# Side-chain swaps in a minibinder against viral cathepsin

The starting design was an 81-residue minibinder, with two helices and three strands, set against a viral cathepsin from Papilionoidea.

Target sequence: MATSASELKRPFYDVNDAEALFEKFVKDFNKSYKDDADREKHYQAFIKSLHTINELNSRGGSATYGINQFADYTEDEHICCCMNKRSKC

Starting binder sequence: GSFLDYIAEIIDKYAKILKEKPTFDPDDPEIIKLMEELSKELLKLDEVDGVGYSLNSDNTISIAIRLKSGGNIPIIIEPPN

Computed backbone of the complex, before any changes:
């Protein structure tokens, strides 16, 4: 269950709004995709990230899960430890 | 507990420490050390395939945890104010 409205630091993303959230995400992070198929693949990864964010925020704790520049990363895109310092990699 | 609970526990531990800093200066060796330690702990988990982070210009930290199941976990750490 998402946190109450009085604790709005942790977002809840209604997946029925996923298309609008993705359009904002693309603009906010200046995303570029090779073609429509690539865009759709990243959109589906983004939706999966929304579900995971909502699940983790519902478990409680002090951490905030939310959309960031990595939210659309697909299984073909490695998040490697070489990015661990200043966004290198 | 679930694998996600263990990830959340690790993230909470380091988030609390990081939030004691007023800013997240990318040249601050203490912040870099904390992020490296966080990455090492997460990478010990069998389900974790990768960890990345960015010290953003808006004074936040973005983290991503890649899961072998094909998803990823995006995380935002904000300073105390």
């Amino acid at each position: 269950m998402a946190t109450s409205a009085s604790e709005l630091k942790r977002p809840f993303y209604d997946v029925n709004d996923a298309e609008a959230l993705f359009e904002k995400f693309v603009k906010d992070f200046n995303k570029s995709y090779k073609d429509d198929a690539d865009r759709e693949k990243h959109y589906q990864a983004f939706i999966k990230s929304l579900h995971t964010i909502n699940e983790l925020n519902s478990r409680g704790g002090s951490a905030t899960y939310g959309i960031n520049q990595f939210a659309d990363y697909t299984e073909d895109e490695h998040i490697c430890c070489c990015m661990n310092k200043r966004s290198k990699c | 507990g679930s694998f996600l609970d263990y990830i959340a526990e690790i993230i909470d531990k380091y988030a609390k420490i990081l939030k004691e800093k007023p800013t997240f200066d990318p040249d601050d060796p203490e912040i870099i050390k904390l992020m490296e330690e966080l990455s090492k702990e997460l990478l010990k988990l069998d389900e974790v395939d990768g960890v990345g982070y960015s010290l953003n210009s808006d004074n936040t930290i973005s983290i991503a945890i890649r899961l072998k199941s094909g998803g990823n976990i995006p995380i935002i750490i904000e300073p105390p104010n």

The binder's third strand paired with target T64 and G66, while its I73 and P74 rested against the target helix spanning S49 to L56. Its second strand met target N68, Q69 and F70, and its first helix lay along target E55 to A63, with a salt bridge from binder D5 to target R59.

All structures and binding effects described here were computed, not measured. Each variant was built on the incumbent, the best design so far, and compared with it. Swaps always refer to the binder.

## N72D

Binder N72, in the third strand, hydrogen-bonded to target S49 and the backbone of target Y73. Aspartate was predicted to be tolerated, and the incumbent stayed. It only grazed those residues, which suggested that neither bond was essential.

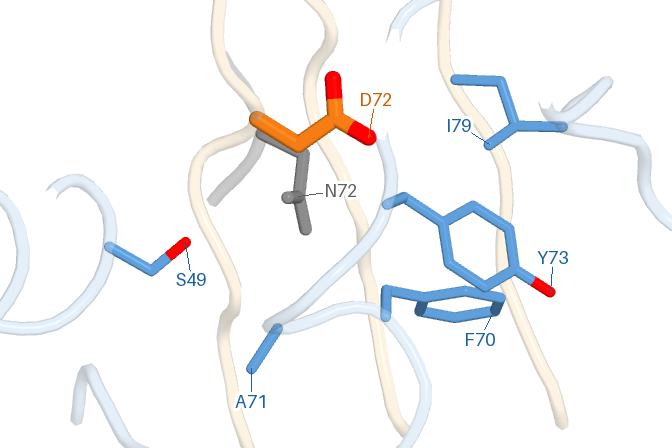
N72D beside target S49, F70 and Y73, with the old side chain gray, the new one orange and target residues blue. Throughout, dashed lines are the polar contacts of just the one model drawn; some don't hold up in repeat predictions, and the text doesn't count them.

## D12V + N56T + R66N

In the first helix, binder D12 hydrogen-bonded to target S62 and A63. On the strands, binder N56 bonded to target Q69, and binder R66 to the backbone of target T74 and E77. The modelled interface deteriorated sharply. All these bonds disappeared, although the new asparagine still lay against target I79. The combined polar losses were a plausible cause, but no swap could be singled out.

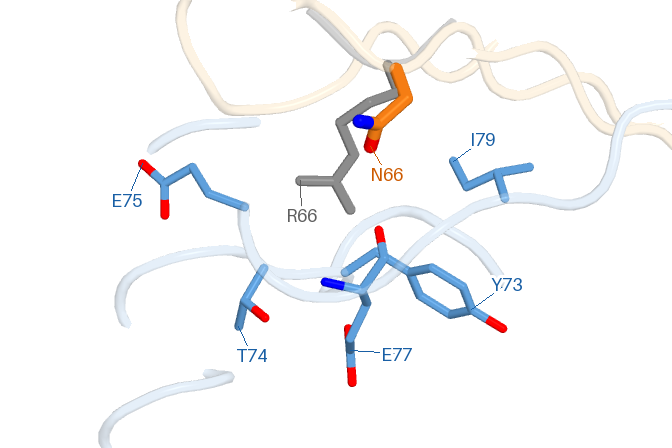
R66N with target T74, E77 and I79.

## V51W + I63T

Binder V51, in the first strand, brushed target I79 to C81, and binder I63, in the second, hydrogen-bonded through its backbone to target N68. Computed binding went down. Tryptophan gained no packing for its bulk, and threonine kept the backbone bond. Bonds to target Q69 and S49 lapsed elsewhere, perhaps because the sheet sat less well.

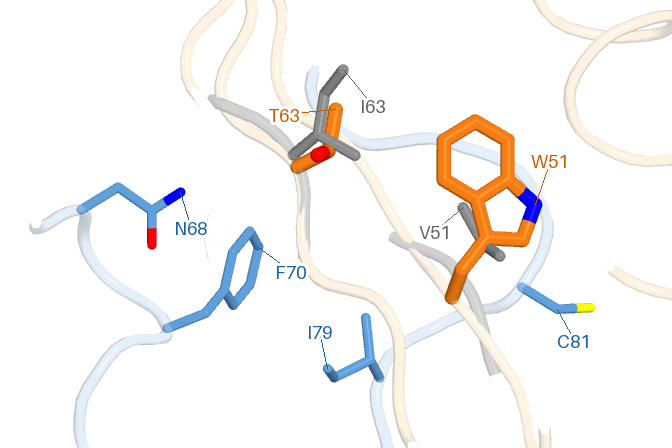
V51W + I63T with target N68, F70, I79 and C81.

## D27A

Binder D27 occupied a loop without lasting target contact. Computed binding was essentially unchanged, and the swap was not kept. Alanine also stayed clear of the target, consistent with a position outside the interface.

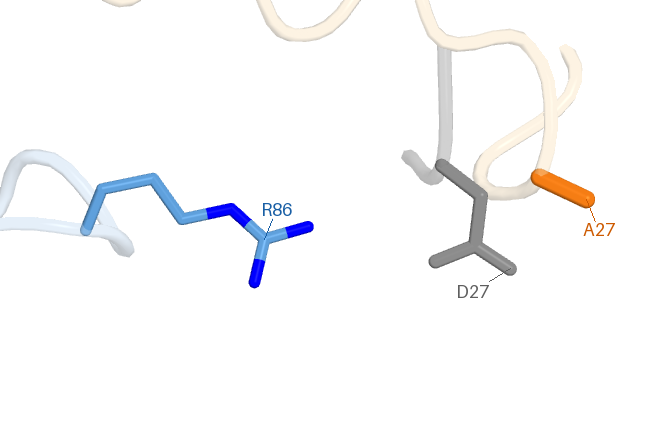
D27A and target R86.

## E36K

Binder E36, in the second helix, had no stable partner on the target. The charge reversal was predicted to be tolerated but did not displace the incumbent. Lysine found no partner either, so charge here apparently mattered little in this design.

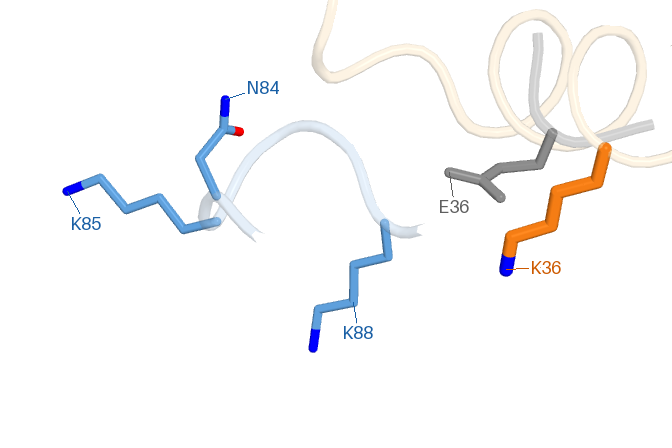
E36K with target N84, K85 and K88.

## S39R + I63R + N72F

Binder S39, in the second helix, made no steady contact, whereas binder I63 bonded to target N68 and binder N72 to target S49 and Y73. This variant was expected to be a weaker binder. Phenylalanine traded hydrogen bonds for packing against target Y73, T74 and I79, while binder R66 lost its hold on the latter two, possibly through crowding. The arginine at 39 grazed target C81, and that at 63 preserved the backbone bond.

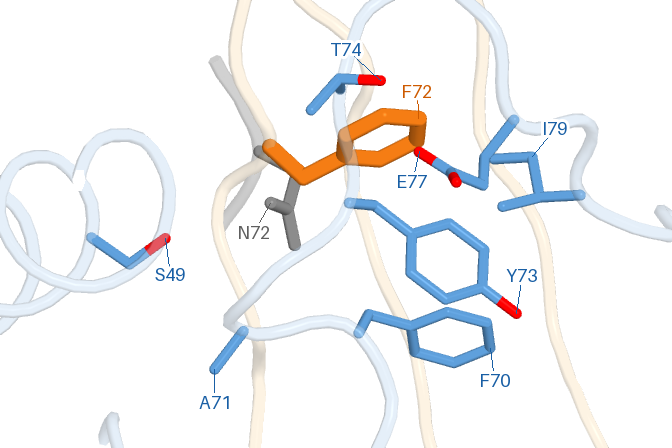
N72F with target S49, Y73, T74 and I79.

## I63E + P74K

Binder I63 supplied the backbone bond to target N68. Binder P74 nestled among target S49, I53, G66 and A71, pairing its backbone with that of G66. Together the swaps were predicted to be severely damaging. The binder shifted, and glutamate lost the bond to target N68. Lysine kept the backbone pairing but lay along target G66 to N68, perhaps too long for the proline's niche.

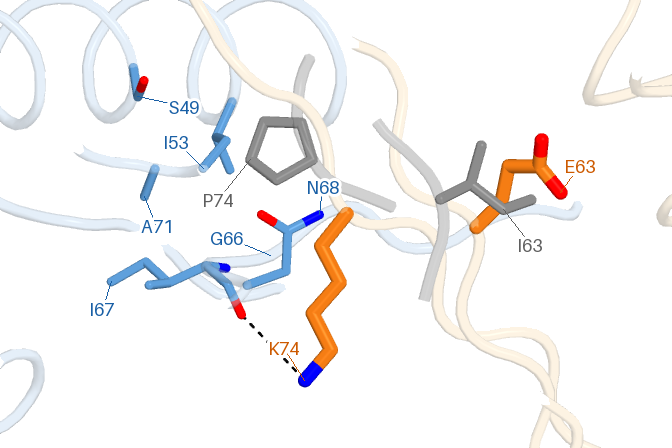
P74K + I63E with target S49, I53, G66, N68 and A71.

## I63F + R66H + I73M

Binder I63 bonded to target N68, binder R66 reached the backbone of target T74 and E77, and binder I73 packed against target T52, L56 and Y65. The modelled interface deteriorated. Phenylalanine retained the backbone bond, histidine rested on target E75 and I79 without the arginine's hydrogen bonds, and methionine lost target Y65. Branched isoleucine may have fitted that patch better, though its contribution was not isolated.

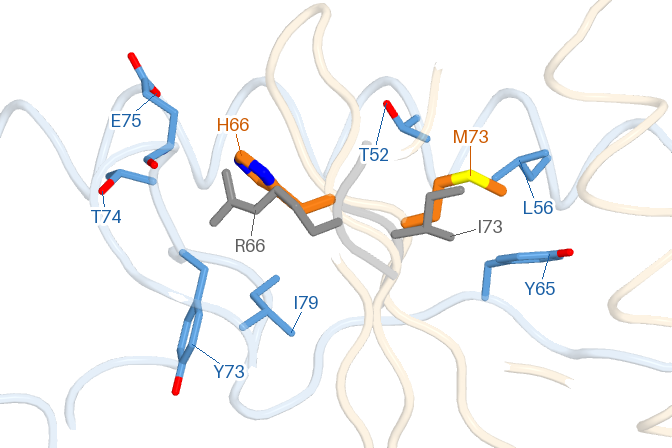
R66H + I73M with target T52, L56, Y65, E75 and I79.

## I32L + A64S

Binder I32, in the second helix, skimmed target K85, and binder A64, in the second strand, sat against target F70 and I79. Computed binding held roughly level, leaving the incumbent in place. Leucine made no steady contact, and serine kept only target F70, which a similarly small side chain could evidently still cover.

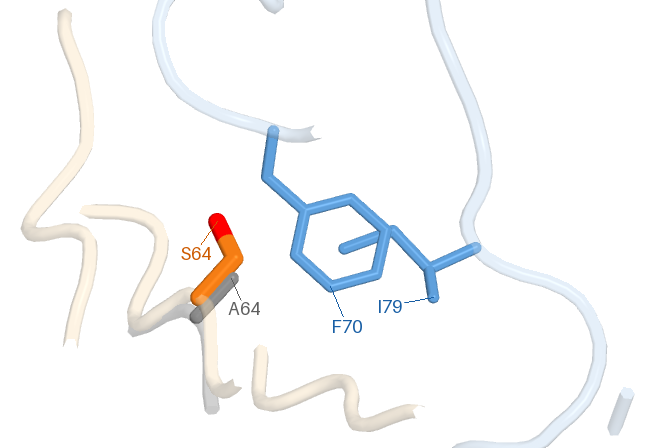
A64S with target F70 and I79.

## I63G

Binder I63 engaged target N68 through its main chain. Removing the side chain was predicted to be tolerated, though the swap was not adopted. Glycine made the same bond, implying that the backbone mattered more here than the isoleucine side chain.

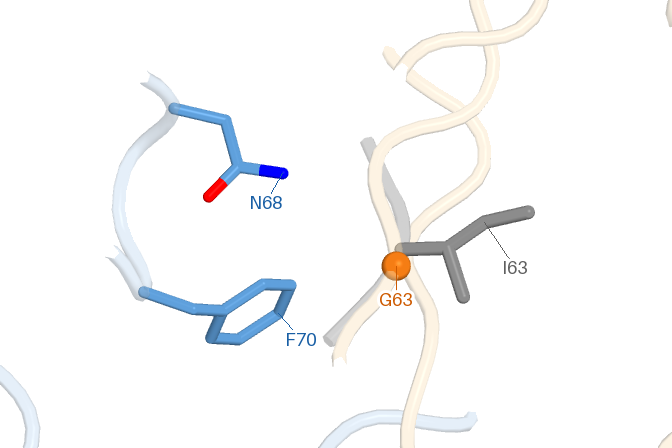
I63G with target N68 and F70.

## P74A

The ring of binder P74 filled the space between target S49, I53, G66 and A71. With alanine, computed binding went down steeply. Only glancing contacts remained, and the backbone pairing with target G66 was lost. A methyl group was probably too small to seat the strand.

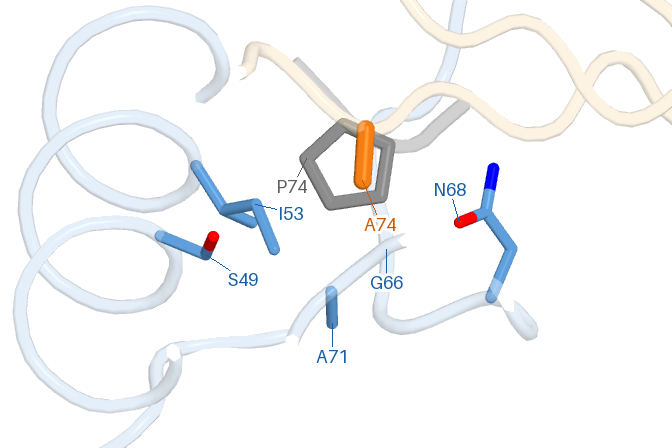
P74A with target S49, I53, G66 and A71.

## I11R + L55F + N72E

Binder I11, in the first helix, lightly touched target A63 and Y65. Binder L55, in the first strand, had no steady contact, and binder N72 bonded to target S49 and Y73. The combination was expected to be a far weaker binder. It could not be placed reliably on the target, so no contacts were available to explain the result.

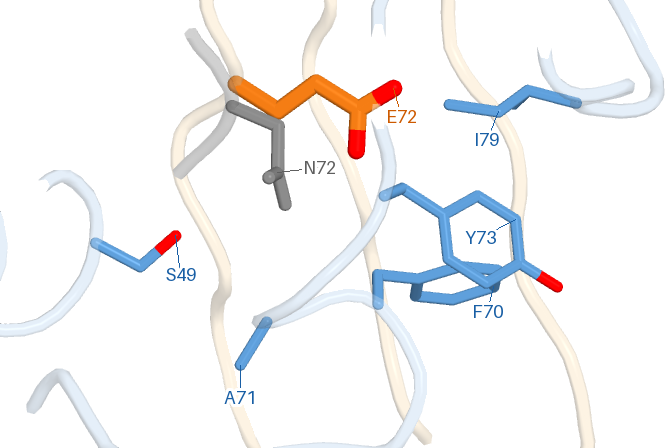
N72E with target S49, F70 and Y73.

## G52M

Binder G52, in the first strand, made only faint contact with target I79, C80 and M83. The modelled interface improved, and this variant became the incumbent. Methionine reached target F70, Y73, H78 and C81, and binder R66 now lay against target E75 and H78. The flexible, nonpolar side chain probably filled an aromatic hollow that glycine had left empty.

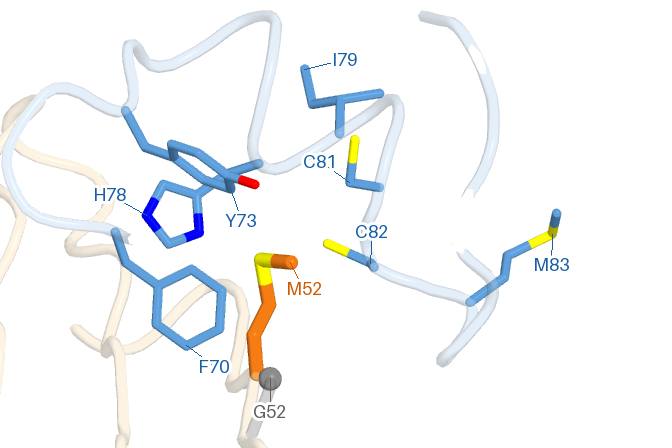
G52M with target F70, Y73, H78 and C81.

## P74Y

In the new incumbent, binder P74 still sat among target S49, I53, G66 and A71. Tyrosine was predicted to be highly damaging. No dependable binding arrangement emerged, and the likeliest inference was that the aromatic ring overfilled the niche.

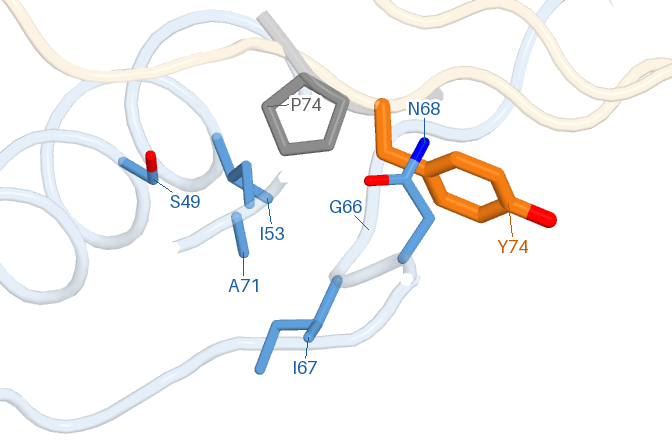
P74Y with target S49, I53, G66 and A71.

## E9N + S54E + R66L

Binder E9, in the first helix, had no lasting contact. In this incumbent, binder S54 of the first strand rested on target F70, and binder R66 lay against target H78 and formed a salt bridge with target E75. Computed binding went up, and all three swaps were carried forward.

Asparagine hydrogen-bonded to target R59, glutamate bonded to target Q69, and leucine kept the packing on target H78. These contacts may have outweighed the lost salt bridge and a new, unfavorable approach of binder D49 to target E75. The credit could not be divided among the swaps.

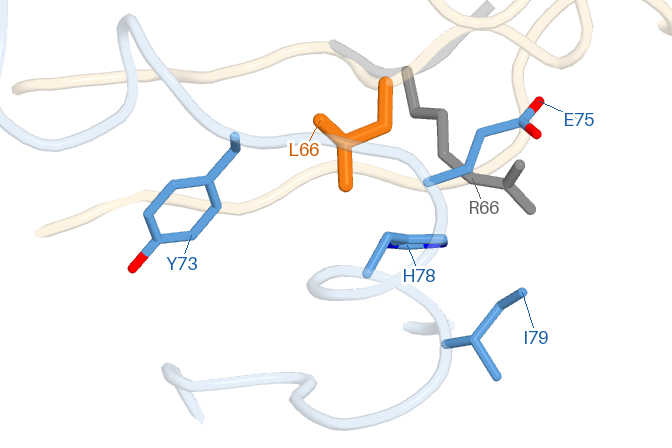
R66L with target Y73, E75, H78 and I79.

## G1S + P74T

Binder G1 hydrogen-bonded through its backbone to target E55, and binder P74 packed against target S49, I53, G66 and A71. The pair was predicted to be advantageous and gave a new incumbent.

Serine only brushed target E55. Threonine preserved the pairing with target G66, added a hydrogen bond to that residue's backbone, and packed against target N68, F70 and A71. The like-charge contact of binder D49 also disappeared. Threonine plausibly combined proline-like size with a useful hydroxyl, although it was never tried without G1S.

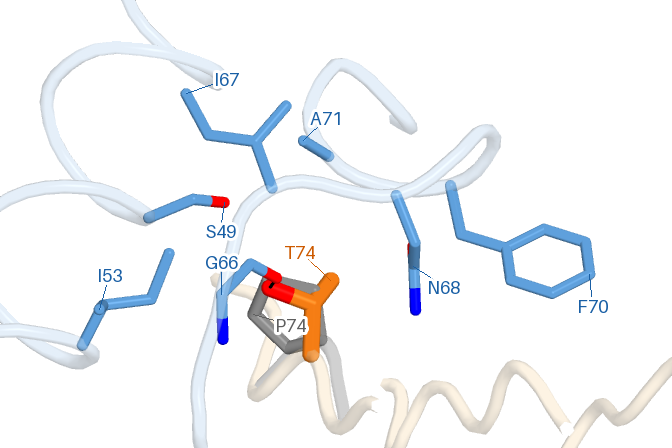
P74T with target G66, N68, F70 and A71.

## The resulting design

The best design carried G1S + E9N + G52M + S54E + R66L + P74T. It was expected to be a much stronger binder than the start, and its interface was modelled with confidence. Its second helix also engaged target K88, including a salt bridge from binder E36.

Final binder sequence: SSFLDYIANIIDKYAKILKEKPTFDPDDPEIIKLMEELSKELLKLDEVDGVMYELNSDNTISIAILLKSGGNITIIIEPPN

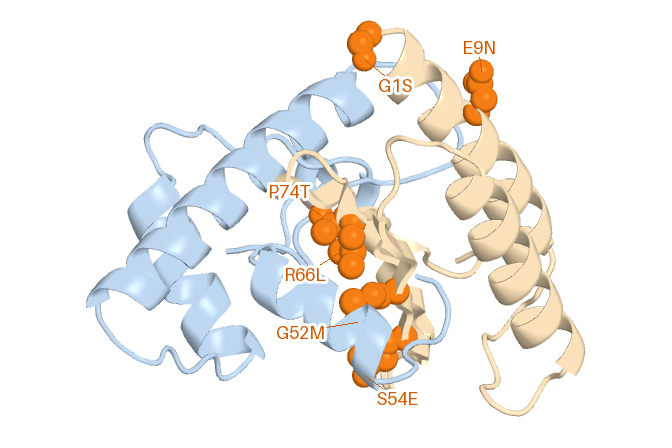
The whole final complex, with the target pale blue, the binder pale orange and side chains that differ from the start as orange spheres.

## What the target wants from a binder

The predictions favored a third strand paired with target T64 and G66, with a compact side chain at binder position 74, either proline or threonine. They also favored methionine at binder position 52, against target F70, Y73 and C81. The best design kept binder I73 on target T52, L56 and Y65, and set binder L66 on target H78. Polar partners surrounded this core: binder D5, N9 and D12 for target R59, and binder E54, N56 and S62 for target Q69. Support for these individual choices was less direct.

Binder position 63 contributed mainly its backbone bond to target N68, and position 72 tolerated aspartate. The predictions argued most clearly against alanine or tyrosine at binder position 74 and, from combined swaps only, against lysine there or stripping several polar contacts at once.